The target is a DUF2147 domain-containing protein from Gammaproteobacteria.

Target sequence: MKFKFIGAVALLLGLINPLNAMPFDPLIGTWKVIDDRTGYYISDIVIRKNSKTGQYSAVVTKNYPLPGAPVAETCTKCRGVLKNQPIFGMETLRGLVADSNHQQFTKGVWINTQDGQVYNVDARINASKDQLKVQGKSKSSNTMSNMTWKKL

Starting minibinder: SKETKAEKKQRVRKYLLKEIRELDKLDPKDMKKEARKLAKEILRNELGIKDKAEIEDRAITLVVVVKAEIDRGELGDEEIADIIQIVFPELVQE

Backbone model:
Amino acid sequence: MKFKFIGAVALLLGLINPLNAMPFDPLIGTWKVIDDRTGYYISDIVIRKNSKTGQYSAVVTKNYPLPGAPVAETCTKCRGVLKNQPIFGMETLRGLVADSNHQQFTKGVWINTQDGQVYNVDARINASKDQLKVQGKSKSSNTMSNMTWKKL
Amino acid sequence: SKETKAEKKQRVRKYLLKEIRELDKLDPKDMKKEARKLAKEILRNELGIKDKAEIEDRAITLVVVVKAEIDRGELGDEEIADIIQIVFPELVQE
Repeated sequence: MKFKFIGAVALLLGLINPLNAMPFDPLIGTWKVIDDRTGYYISDIVIRKNSKTGQYSAVVTKNYPLPGAPVAETCTKCRGVLKNQPIFGMETLRGLVADSNHQQFTKGVWINTQDGQVYNVDARINASKDQLKVQGKSKSSNTMSNMTWKKL
Repeated sequence: SKETKAEKKQRVRKYLLKEIRELDKLDPKDMKKEARKLAKEILRNELGIKDKAEIEDRAITLVVVVKAEIDRGELGDEEIADIIQIVFPELVQE
């Protein structure tokens, strides 16, 4: 049978071919960050995953002004090494991990560039995989930060 | 007619995997310039996008996300696949 050899080779290559095992991850992409209290846009962020740790992180690709103010270019209210650093490209989300069902995400650390505070965040994705409800509690105050992240 | 939609997606993904991996070999200024060129090439020629603001926004996104992965020393195949999904979701989604 002249195709048995080809089939066996394809089977072996298929076992190690990562192109056939590229799973779609709905969290990876660009998201618009919305403050639930005000409805104002905070930023656009890109969520990516570290393949070694399974942790999600995000960097800012667009920043939005507060009403009546110019767009901030640096984080003047941030603390430590982030103080006065450019907001564009800043890593504002770290450490977020998915649960086994890929429905809830926990242990995230979020930096709000508008108040300079660091929040512990948990998130839940909706059925259509295009919105995250994010709940944050400040590490340094009693401030809560509830956000909706909409996929672009 | 001779190339299916699925075949085109796979060809473009393979090209992107190669080209993005080559960006890691460049110094930062050249990497940013070549990443912008690469993104615009794919958006215009393979995805048919004509909106200049959208092309620019996605080109900038490619620069930002590639730089972020290079800076933490983790631009591997899985990270590049994620970059492709971020910048060119048309190539990954069903």

Every structure and every change in binding here is a prediction, not a measurement.

## Step 1: T61D

The T61D variant shows poorer predicted binding. The binder's T61, on helix 3, only grazes the target's T30, V46 and T61. With aspartate there, the binder can't be placed reliably, so there are no new contacts to explain the loss. The starting design remains the baseline.

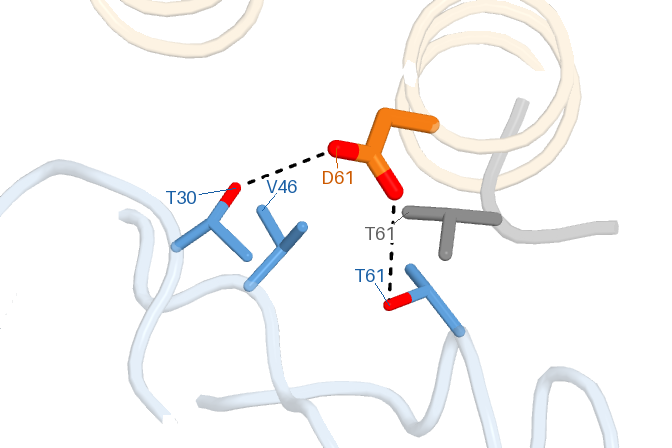
Binder mutation T61D near target T30, V46 and T61, with the old side chain gray, the new one orange and target residues blue. Here and below, any dashes link polar atoms that lie close in one sampled model; a bond that most other predictions lack is treated as absent in the text.

## Step 2: V65I and R72V

Together, V65I and R72V reduce modelled affinity. Both sit on helix 3, where V65 brushes target V46 and R72 lies near the target's R48, another positive charge. Valine removes that pairing, but the variant has no dependable bound structure, and neither mutation can be blamed alone. Both are dropped.

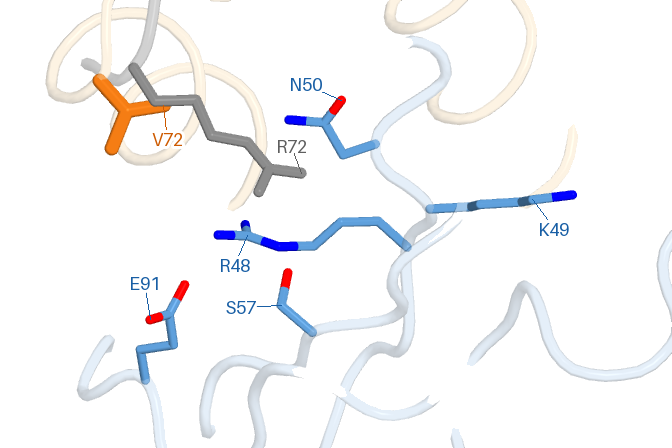
R72V, with target residues including R48 and N50.

## Step 3: R72K

Incorporating R72K is expected to leave affinity about the same. Lysine keeps a positive charge near target R48 and adds a salt bridge to target E91. Elsewhere, binder K14 loses target L19 and binder I86 loses target G29, which may offset the gain. The baseline keeps its arginine.

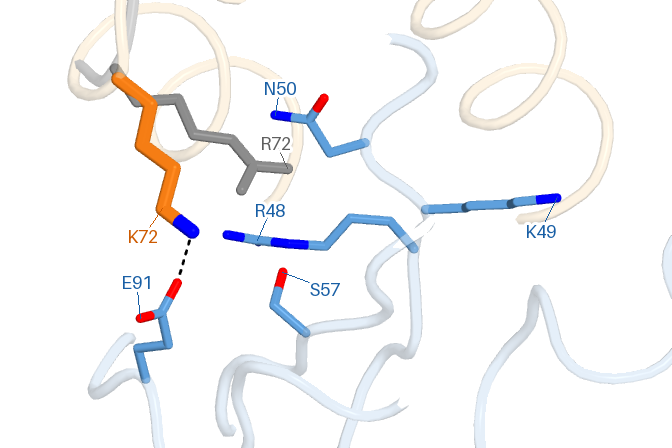
R72K, with target residues including R48 and E91.

## Step 4: R13K and E74Y

The variant with R13K and E74Y shows better predicted binding. On helix 1, R13 hardly reaches target M22, whereas K13 rests against target L19, a contact its neighbor K14 gives up. In a binder loop, E74's hydrogen bond to target N50 gives way to tyrosine packing against target K52.

Lysine's long carbon chain makes a useful packing surface, so either new contact could help. Both mutations join the baseline.

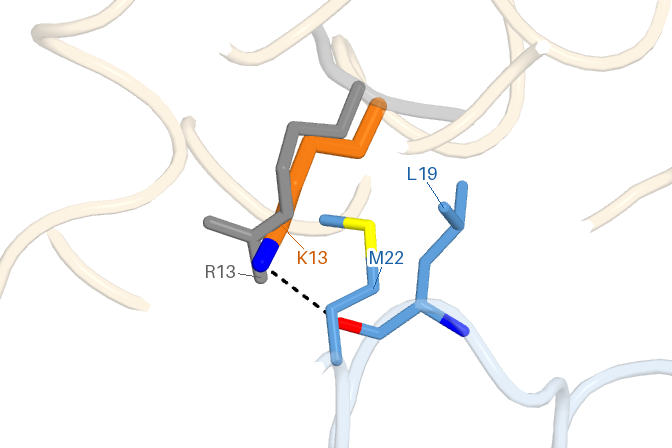
R13K beside target L19 and M22.

## Step 5: D82I and I86F

The D82I and I86F substitutions sharply reduce computed affinity. On helix 4, D82 lies against target I28, and I86 nestles against target I28 and V46. The variant has no trustworthy pose. Phenylalanine may be too bulky here, or the aspartate may matter, but this pair can't separate the two ideas. Neither mutation is kept.

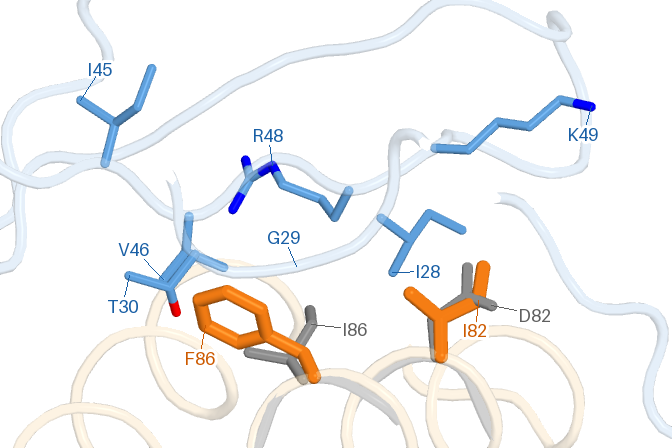
D82I and I86F laid onto the earlier design's pose, near target I28, G29, V46 and K49.

## Step 6: E69D and R72L

Incorporating E69D and R72L is predicted to reduce affinity. On helix 3, E69 forms a salt bridge with target R48, while R72 sits near that arginine and leans on target N50. The variant's placement is uncertain, but the shorter aspartate may struggle to reach R48, and leucine may suit these polar surroundings poorly. The baseline stands.

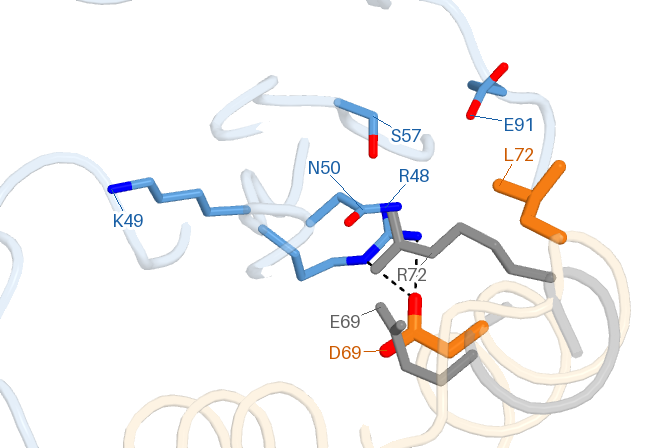
E69D and R72L, with target residues including R48 and N50.

## Step 7: D57R

The D57R variant shows better modelled binding and becomes the baseline. Neither side chain at this helix 3 position touches the target consistently, so contacts don't explain the gain. Reversing the charge could alter longer-range electrostatics or interactions within the binder.

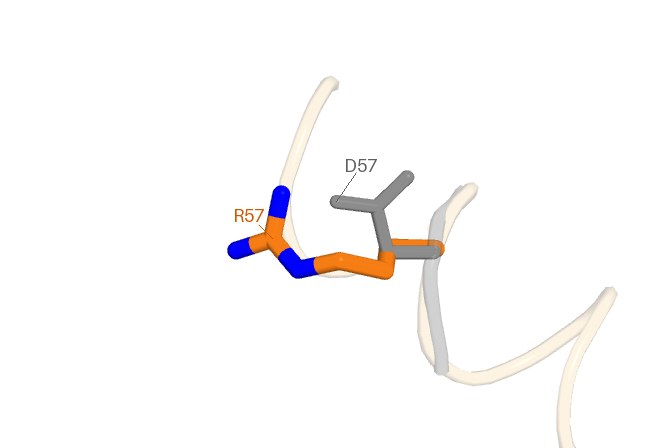
D57R, with no target residue close enough to draw.

## Step 8: Y74E

The Y74E substitution is roughly neutral for predicted affinity. It restores the loop's original glutamate, trading packing against target K52 for the hydrogen bond to target N50. That hints that R13K supplied the gain in step 4, although D57R has arrived since. The baseline keeps Y74.

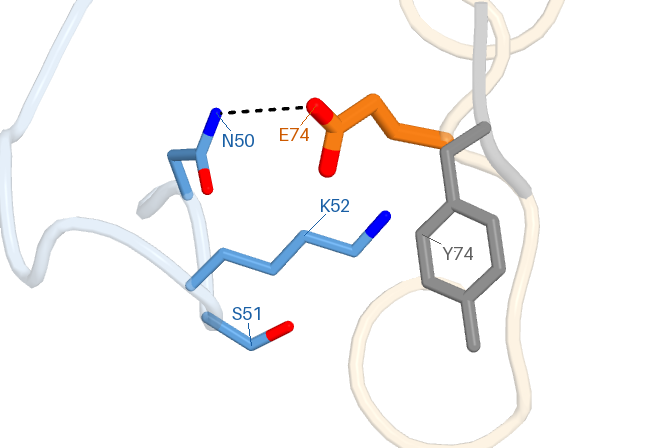
Y74E beside target N50, S51 and K52.

## Step 9: A68L and Q85I

Incorporating A68L and Q85I is expected to cut affinity severely. A68, on helix 3, just skims target R48 and V59. Q85, on helix 4, fits against target F24 and I28 and hydrogen bonds to the backbone of target D25 and I28.

Isoleucine's side chain can't make those bonds, and leucine may crowd the space around position 68. With no reliable bound structure, either cause is possible. Both mutations are discarded.

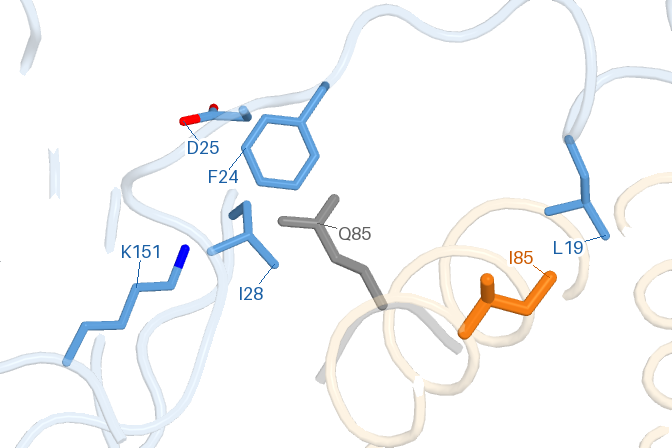
Q85I laid onto the earlier design's pose, near target F24, D25 and I28.

## Step 10: D77L and D82L

The variant with D77L and D82L shows far poorer predicted binding. On helix 4, D77 has no stable partner, while L77 reaches target P18. L82 keeps the aspartate's contact with target I28 and adds target M22, and binder V65 settles against target V46.

However, binder Q85 loses its hydrogen bond to the target's I28 backbone. That loss, or the removal of two negative charges, may outweigh the extra hydrophobic contact. The baseline is unchanged.

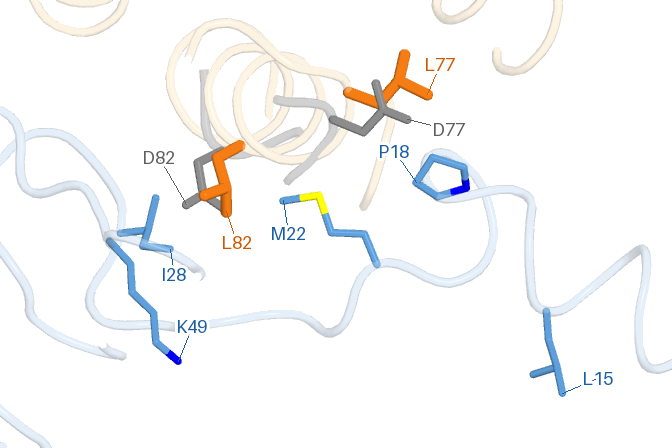
D77L and D82L, with target residues including P18, M22 and I28.

## Step 11: T61D

On the current baseline, T61D greatly enhances modelled affinity and is carried forward. Where threonine only brushes the target's V46 and T61, aspartate hydrogen bonds to target T30 and presses against V46. Other contacts appear too: binder L17 with target L19, binder R57 with target L152, and binder V65 with target V46.

The same mutation hurts in step 1, before R13K, E74Y and D57R. Positions 57 and 61 are about one helical turn apart, so D61 may be repelled by D57 but supported by R57. That explanation is untested, but a mutation's effect clearly can depend on its background.

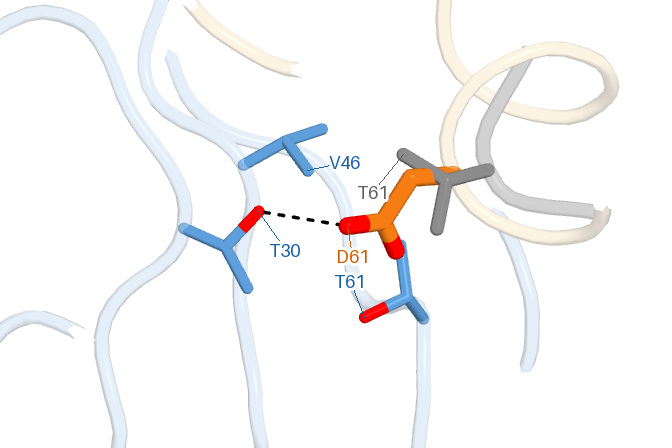
Binder mutation T61D beside target T30, V46 and T61.

## Step 12: I60T and L62M

Incorporating I60T and L62M is predicted to boost affinity. On helix 3, the smaller, more polar T60 meets target F88 as isoleucine does, while neither L62 nor M62 has a lasting target contact. The contacts don't reveal why the pair helps or which mutation matters. Both enter the baseline.

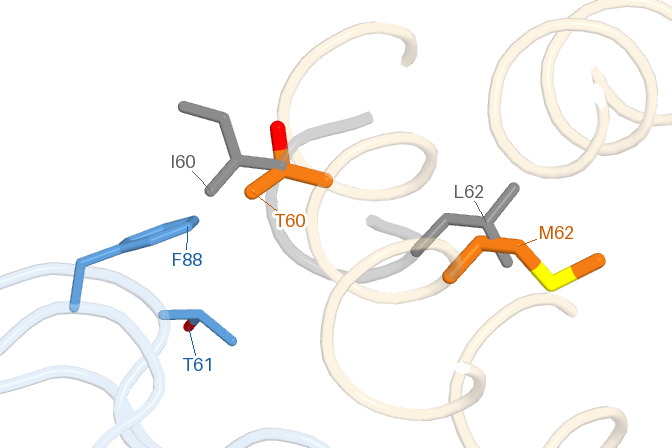
I60T and L62M, with target T61 and F88.

## Step 13: I84F

The I84F variant shows poorer computed binding. On helix 4, I84 scarcely reaches target L19, while phenylalanine lies against it. Meanwhile, binder L17 loses that same leucine and binder V92 loses target F24. The larger ring seems to win its contact at the expense of existing ones, and I84 stays.

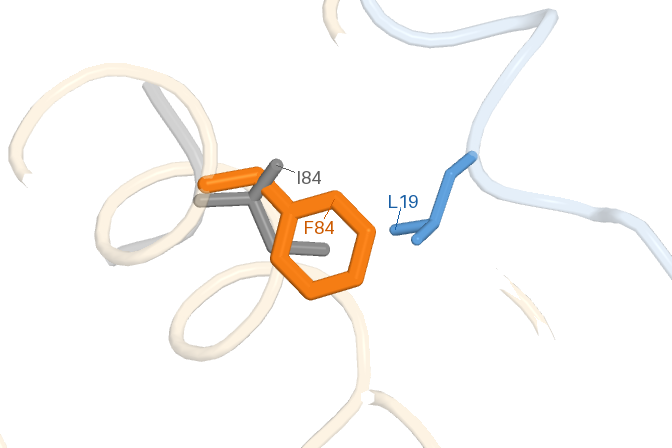
I84F beside target L19.

## Step 14: D82M

The D82M substitution reduces predicted affinity. In this baseline, D82 touches target I28 and hydrogen bonds to the backbone of target K49. Methionine spreads across target I28, R48 and K49 but loses that bond.

Binder A68 gains a backbone hydrogen bond to target R48, and binder A81 meets target L19. However, binder A68, Y74 and E78 lose their packing with target V59, K52 and S51, respectively. Aspartate may help seat the binder along this edge, and the baseline retains it.

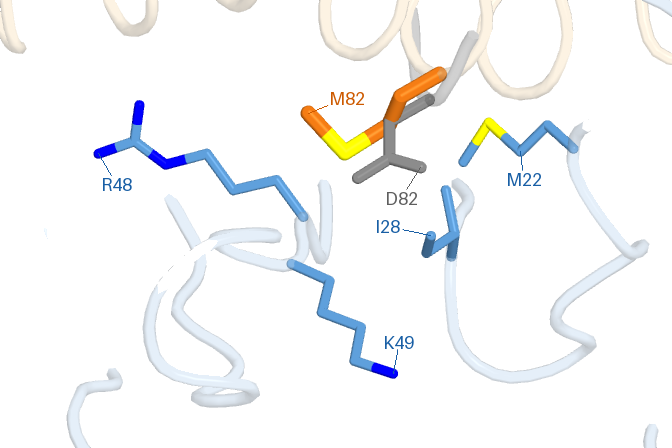
D82M among target M22, I28, R48 and K49.

## Step 15: E94H

Incorporating E94H is not expected to alter affinity appreciably. The binder's last residue rests on target F24 as either glutamate or histidine, suggesting that this contact doesn't need a negative charge. The baseline keeps E94.

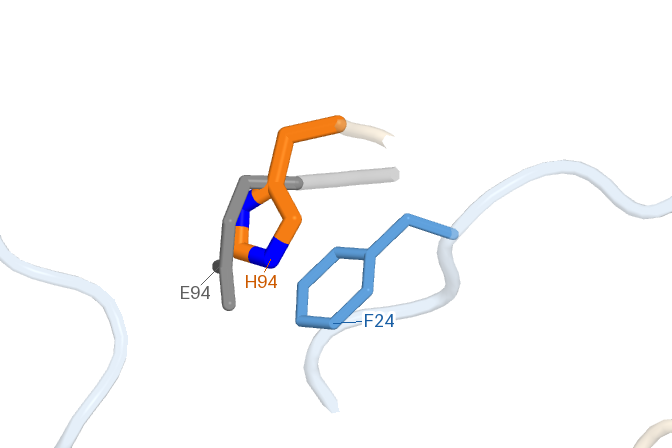
E94H beside target F24.

## The final design

The best design comes from step 12 and carries R13K, D57R, I60T, T61D, L62M and E74Y. It is predicted to bind far better than the start, with a confidently modelled interface.

Final sequence: SKETKAEKKQRVKKYLLKEIRELDKLDPKDMKKEARKLAKEILRNELGIKDKAEIERRATDMVVVVKAEIDRGYLGDEEIADIIQIVFPELVQE

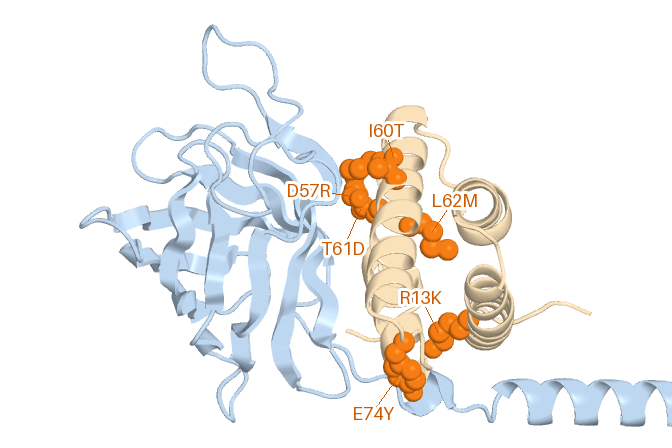
The final complex, with the target pale blue, the binder pale orange and side chains that differ from the start as orange spheres.

## What this target wants

The predictions favor hydrophobic packing from helices 3 and 4, framed by well-placed polar groups. Binder V64, V65, A68 and I86 lay compact aliphatic side chains over target I28, V46, V59, T61 and F88. On helix 1, K13 and L17 cover target L19.

Around that patch, the favored design has aspartate at 61 to bond with target T30, in a background that includes R57. It retains glutamate at 69 for target R48, and aspartate at 82 and glutamine at 85 for the target's backbone. Binder positions 74 and 94 look more tolerant, and 72 accepts arginine or lysine.

The predictions disfavor adding hydrophobic bulk simply to gain contact. Phenylalanine at 84 and methionine at 82 each lose ground alone. Variants with hydrophobic replacements at 72, 77 or 85, or larger side chains at 68 or 86, also fare worse, though each carries a second mutation that could share the blame.